# Fitting an antibody to the helical face of ArsD

How does an antibody grip a surface where greasy side chains lie among charges of both signs? That is the problem at this mostly helical site on an arsenic metallochaperone of the ArsD family, from Anaerovibrio. Covering nonpolar groups can favor binding, but burying a charge without a partner is costly. Every structure and effect described here is computed rather than measured.

Target sequence: MKKMQIFEGAVCASDGMCGLSVDQELMRIDTVVKVLQNNAYDIDRYIMPGDRKAFLENEVAGEFLRQNGNEALPLILLDGKKVLNGRFPTNDEIAQWLEVPNLPKLLEKK

Starting antibody Fv: VH: EVQLQQSGPELVKPGASVKISCKASGYSEELPLMNWVKQSHGKSLEWIGDIILPLGIVSYNQKFKARATLTVDKSSSTAYMELRSLTSEDSAVYYCVKVYYGKGIPTGMEVWGTGTTVTVSS VL: DIVMTQSPASLAVSLGQRATISCRASKSLTDKGTTLLHWYQQKPGQPPKLLIYLASKLASGVPVRFSGSGSGTDFTLNIHPVEEEDVATYYCQHDFEIPPTFGSGTKLEIK

Co-folded model of the target and the binder:
């Protein structure tokens, strides 16, 4: 089974809501990740600043943060290797990388 | 035995600010996390926040966020904690605590500074 | 904030006997098999010293007479046999979420 890790920067300036497009993307990712977790797929999110230790403990994420800074996030790892940064993956990319049969149908069921 | 050297004791008036330094010897290529902890009257411990060295990425305890500022000076390997609008409730010992990450390194607050006593009195 | 409740507040133990210190969290501290709870010892006039990390792992240089156990919400620090140098205040601390918080401490004395 493939493992996906999504390392996310602080999305809003300090503690407020971001713009509408950012909020919609976060809602999409939150929904997809929760649905996949509920269906026993190995996908996790790590969000700054709360999950800063997960960044520091992961060699790939820690080196990425050191080299590129917070502005280059999110960082997506598949089995510990970078597959994407700078944007969230689409539902199609997630389904392809995690080998999810018919992700749209899973999202319909709740 | 490595110990973080903190600036000396501070006696200040209510409403003033204090800026405490913490000298860290040598960065690891792993990104260390510098924490700041308040200990009131030698008893209770409160986490103020932490900062990723040397990048300056900060996390705050919401209780302190409006009054505290954590910074780092990369060239001198010195971390700072500034606390503003002081009251008698801020009289305490303040510690910096360095946490390293890597294989075989304990998680938890392992390397404590010498402590800085702040006394707020009129 | 996660509330960390330590008991007892103070404890007097004879040399060579067992000291047992309890810590309870208001929320589970275990995530995917990892328990984010640490124990510290603080002697008078000194900064705290890490004793136990991740509930049960000994920090470097800590004698094996210290041990930690527990998962979820209930945790225990054991000292056996108690020695004179163990006179200190002991704190538990979670690192599960921001802000990490500490217990109020347990003062160990020799009777």

Antibody residues are marked HC (heavy chain) or LC (light chain) and numbered sequentially along each chain. Unmarked residues belong to the target. Each candidate is made from, and compared with, the baseline, meaning the best design so far.

## Heavy-chain loops H1 and H2

HC E29 in loop H1 grazes the target's R66, and HC V58 in H2 grazes P49. Does HC E29Q with HC V58G improve on the baseline?

Prediction: No, it is a step backward. The candidate has no reliable pose. Losing a negative charge near arginine could matter, as could glycine loosening H2, but the two effects cannot be separated.

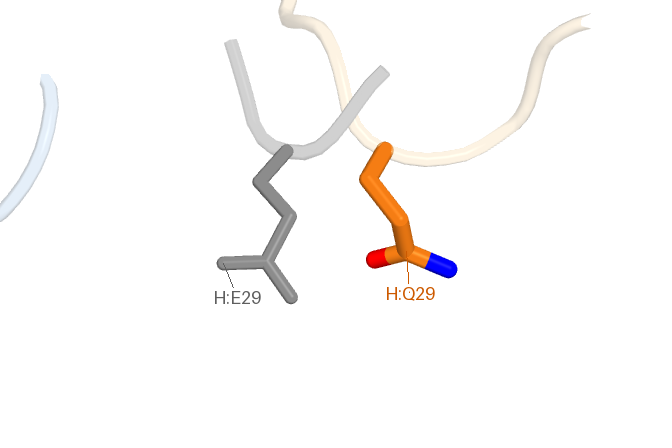
HC E29Q on the baseline's pose, with the old side chain gray and the new one orange; target residues, blue in these close-ups, are too distant to appear. Here and below, any dashes link polar atoms that lie close in one sampled model; the text follows the consensus of the predictions, so the two can differ.

HC L33 in H1 rests against the target's R52, K53 and L56. Does HC L33S make the antibody less sticky?

Prediction: Yes, less sticky. No convincing complex emerges. Leucine can cover both L56 and the hydrocarbon stems of the basic residues, a job for which serine is probably too small and polar.

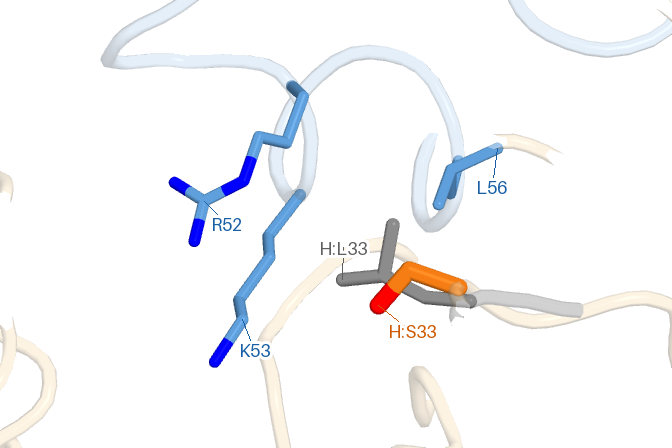
HC L33S on the baseline's pose, beside target R52, K53 and L56.

HC L55 in H2 lies against the target's L65. Is binding lower or higher after HC L55D?

Prediction: Lower. The placement becomes uncertain. Aspartate likely gives up favorable hydration while offering the target's leucine little in return.

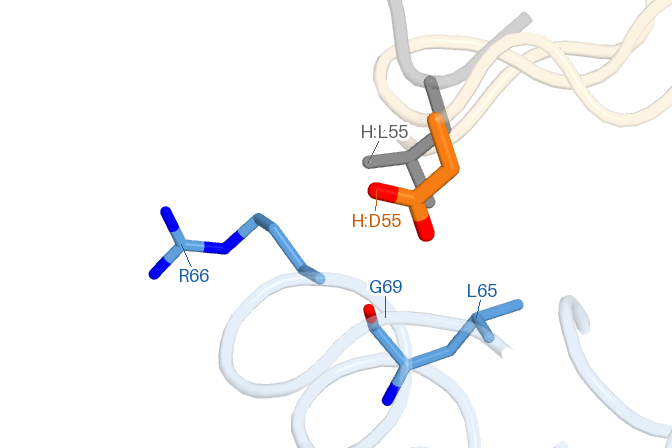
HC L55D on the baseline's pose, near target L65, R66 and G69.

## Around the target's charged residues

LC K32 in loop L1 forms a salt bridge with the target's D44, while LC I98 in L3 leans on R52. What is the expected effect of LC K32Y with LC I98R?

Prediction: Diminished binding, without a dependable pose. Tyrosine cannot keep the salt bridge, and the new arginine may repel R52. Either could be responsible.

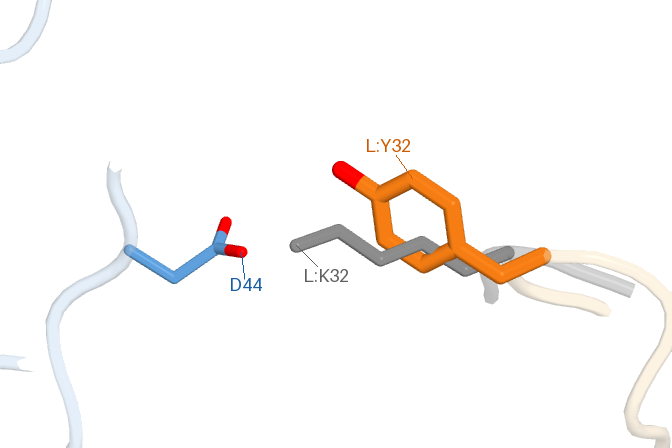
LC K32Y on the baseline's pose, with target D44.

HC L31 in H1 nestles among the target's L56, G62, L65 and R66, and HC T107 in H3 brushes E57. What do HC L31E and HC T107K together mean for target engagement?

Prediction: Probably weaker engagement. The modelled pose is unreliable. Both new charges have opposite charges nearby, but glutamate also enters a largely nonpolar patch. That may be the problem, though neither substitution is tested alone.

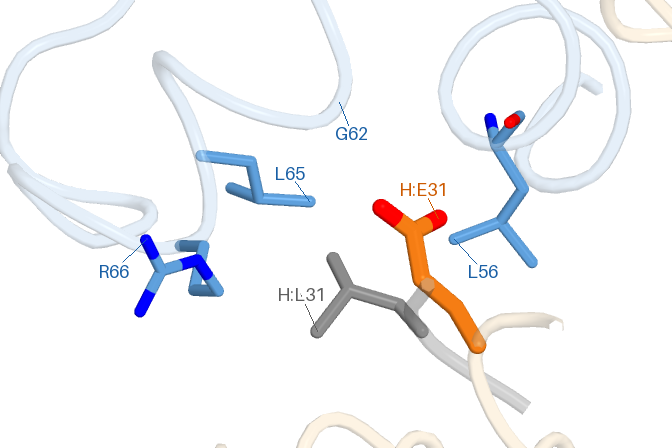
HC L31E on the baseline's pose, among target L56, G62, L65 and R66.

HC S59 in H2 touches the target's P49. Does HC S59D bind more tightly than the baseline?

Prediction: No, binding is weaker. No clear pose forms. R52 is close, but it already pairs with HC D50, so another carboxylate may add repulsion and a desolvation cost. The starting design remains the baseline.

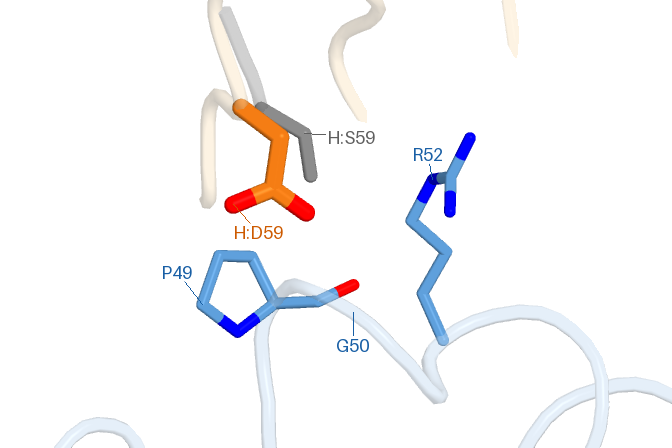
HC S59D on the baseline's pose, near target P49, G50 and R52.

## Loops H2, H3 and H1 along the helices

Neither HC P54 in H2 nor LC D31 in L1 has a steady target contact. Is HC P54F with LC D31K an improvement?

Prediction: Yes, an improvement, and both substitutions enter the baseline. HC F54 settles against the target's L56, L65 and R66, while LC K31 just reaches D51. HC P106 gains contact with E57, and HC L31 leaves L56. The ring plausibly covers exposed hydrocarbon and the lysine may complement D51, but the credit belongs to the pair.

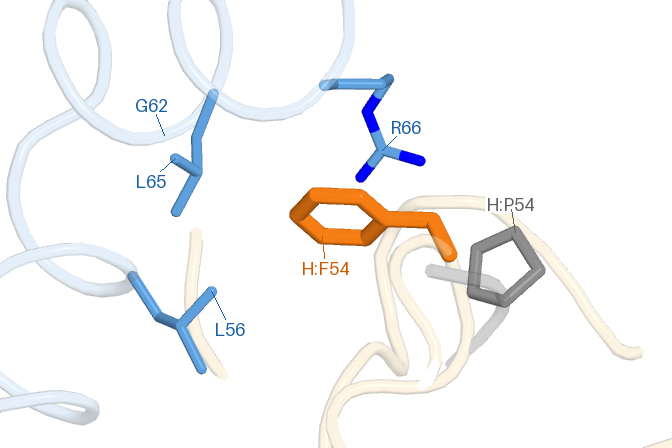
HC P54F with target L56, G62, L65 and R66.

HC Y101 in H3 lies across the target's K53, L56 and E57. Is the antibody less sticky with HC Y101H?

Prediction: No, about equally sticky, so tyrosine stays. Histidine keeps only the E57 contact. A smaller polar ring seems sufficient, suggesting that the other contacts contribute little here.

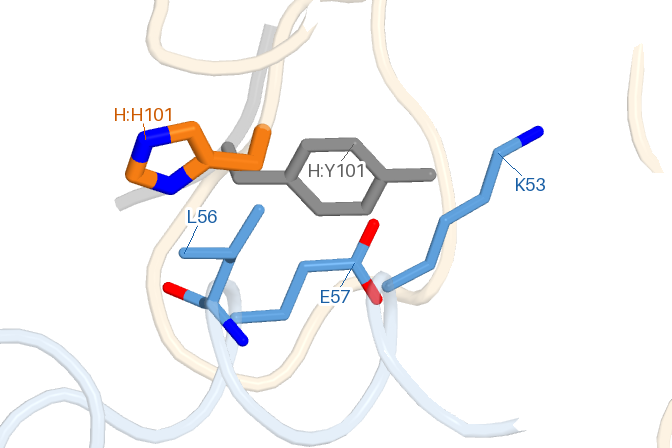
HC Y101H beside target K53, L56 and E57.

HC L33 now contacts the target's K53 and L56. Is binding lower or higher after HC L33P?

Prediction: Much lower, with no trustworthy pose. Proline is nonpolar, but it lacks leucine's reach and constrains the backbone. As with serine, the packing is probably lost.

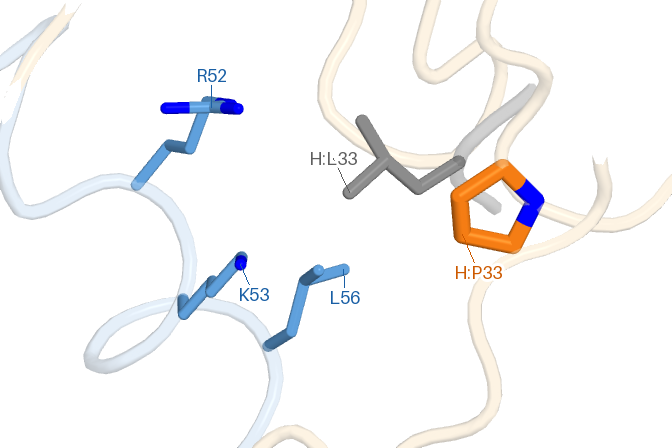
HC L33P on the baseline's pose, near target R52, K53 and L56.

## Light-chain loops and the H2 ring

LC L36 in L1 makes no lasting contact with the target. What effect is expected from LC L36S?

Prediction: Enhanced binding, making this the new baseline. Serine makes no lasting contact either. Elsewhere, HC K103 meets the target's E59, HC P106 leaves E57, and LC D95 packs less against K53 while keeping its salt bridge. The benefit may come indirectly, through a shift in neighboring loops.

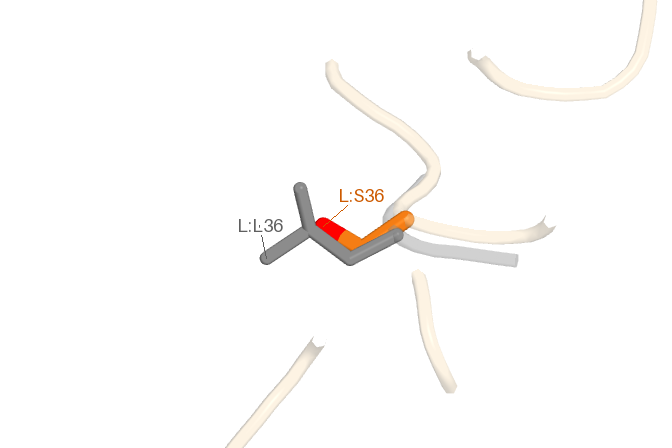
LC L36S, with no target residue close enough to draw.

In this baseline, HC F54 rests on the target's R66. How does HC F54Y affect engagement?

Prediction: Probably weaker engagement. Tyrosine holds no steady contact, and HC I57 moves from the target's N70 to M48. The added hydroxyl may be hard to accommodate, displacing the ring.

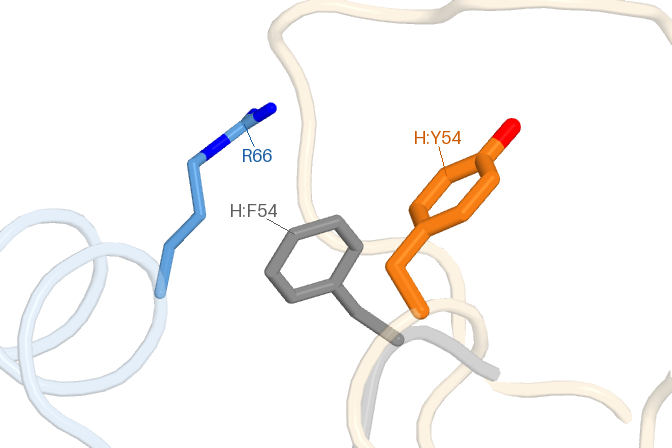
HC F54Y near target R66.

LC D95 in L3 forms a salt bridge with the target's K53. Does LC D95P bind more tightly?

Prediction: No, binding is weaker. A backbone hydrogen bond to K53 replaces the salt bridge. It apparently cannot make up for the missing charge, and proline may also distort the loop.

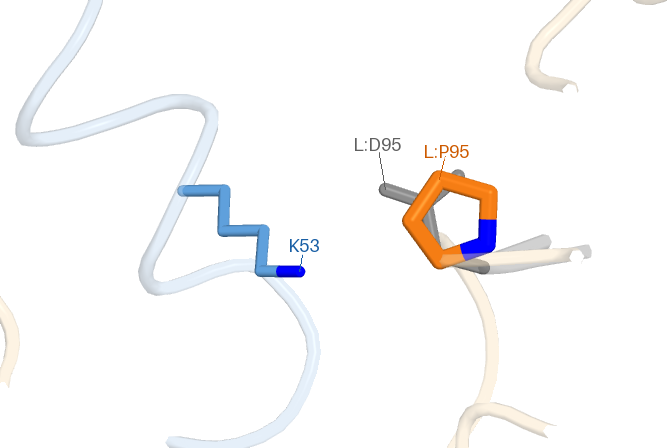
LC D95P with target K53.

## Loops H1 and H3 near the target's L56

HC L33 still sits against the target's K53 and L56. Does HC L33Q improve on the baseline?

Prediction: No, it is a large step backward. The complex has no well-defined pose. Glutamine has the length that serine and proline lack, but ends in a polar amide. Together, the three suggest a need for both reach and nonpolar character.

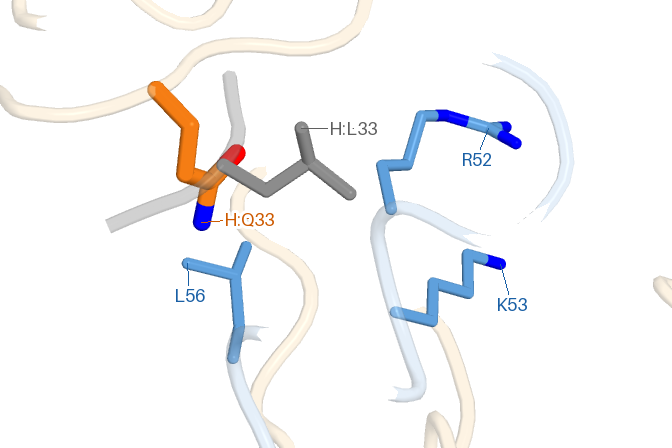
HC L33Q on the baseline's pose, beside target R52, K53 and L56.

HC Y101 now touches the target's L56 and E57. Does HC Y101W make the antibody less sticky?

Prediction: Yes, far less sticky. Tryptophan keeps L56 but loses E57, and HC I52 also leaves L56. Since histidine keeps E57 and is tolerated, the larger ring may be crowding the interface and giving up the more useful contact.

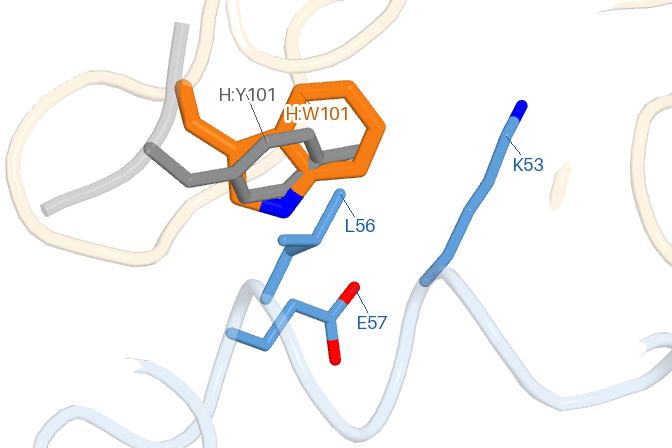
HC Y101W with target K53, L56 and E57.

## Loop positions at the margins

HC P32 in H1 lies between HC L31 and HC L33 but has no steady target contact itself. Is binding lower or higher after HC P32S?

Prediction: Higher, and serine joins the baseline. It makes no steady contact, and HC I52 loses touch with the target's L56, so the contacts do not explain the gain. A freer backbone may let the flanking leucines sit better.

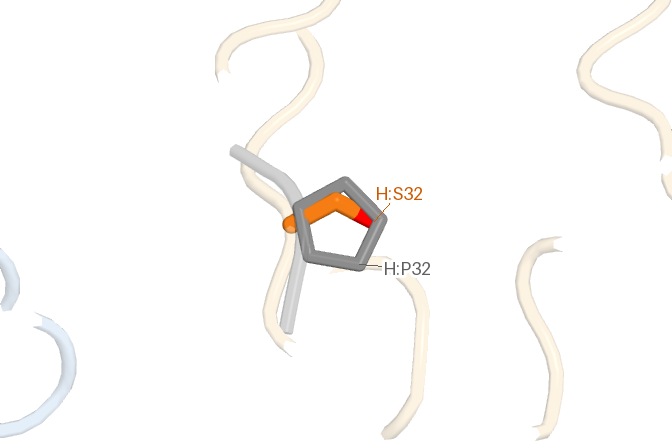
HC P32S, with no target residue near enough to show.

HC E30 in H1 has no consistent target contact, and HC V58 skims the target's P49. What is expected from HC E30D with HC V58T?

Prediction: Essentially no effect, so the baseline stands. HC D30 still makes no consistent contact, and HC T58 still skims P49. Preserving charge at one marginal position and shape at the other probably disturbs little.

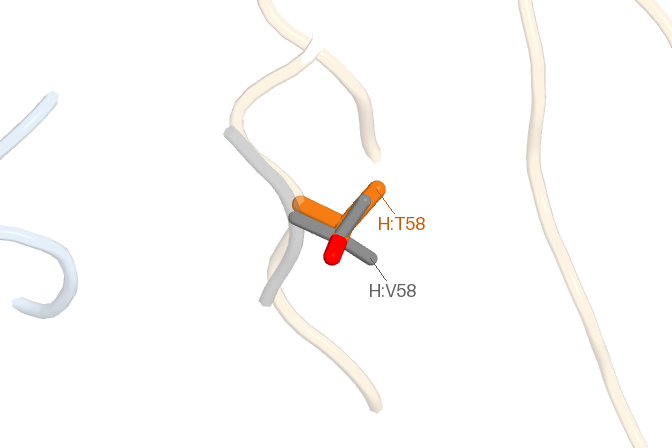
HC V58T, with no target residue within drawing range.

## What the site favors

The best design carries HC P32S, HC P54F, LC D31K and LC L36S. Its predicted binding is far better than that of the starting design, and its modelled interface is moderately confident.

Best design: VH: EVQLQQSGPELVKPGASVKISCKASGYSEELSLMNWVKQSHGKSLEWIGDIILFLGIVSYNQKFKARATLTVDKSSSTAYMELRSLTSEDSAVYYCVKVYYGKGIPTGMEVWGTGTTVTVSS VL: DIVMTQSPASLAVSLGQRATISCRASKSLTKKGTTSLHWYQQKPGQPPKLLIYLASKLASGVPVRFSGSGSGTDFTLNIHPVEEEDVATYYCQHDFEIPPTFGSGTKLEIK

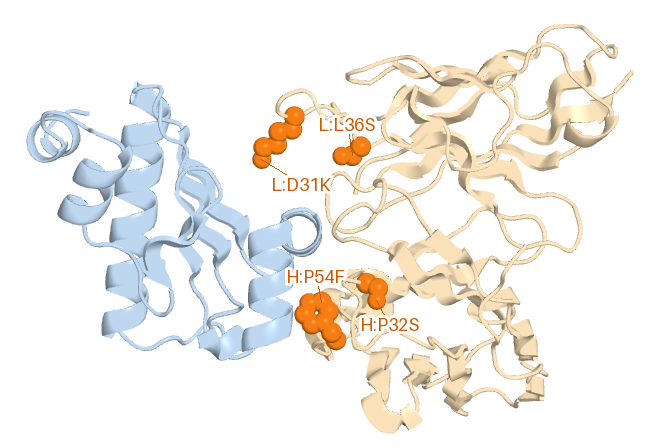
The whole final complex, with the target pale blue, the antibody pale orange and side chains that differ from the start as orange spheres.

The predictions favor nonpolar cover over the target's L56, G62, L65 and the stem of R66, supplied by leucines at HC 31, 33 and 55 and phenylalanine at HC 54. HC L33 has the strongest support. Beside E57, HC 101 suits tyrosine or histidine.

Around that patch, the model pairs opposite charges: HC E29 with R66, HC D50 with R52, LC K32 with D44 and LC D95 with K53. Of these, only the LC D95 position is tested alone. HC S59 hydrogen-bonds to R52, and LC I98 packs against it. Away from direct contact, serine is favored at HC 32 and LC 36.

The predictions argue against polar replacements for the contacting leucines, proline at HC 33 or LC 95, tyrosine at HC 54, tryptophan at HC 101, and aspartate at HC 59, even with an arginine nearby.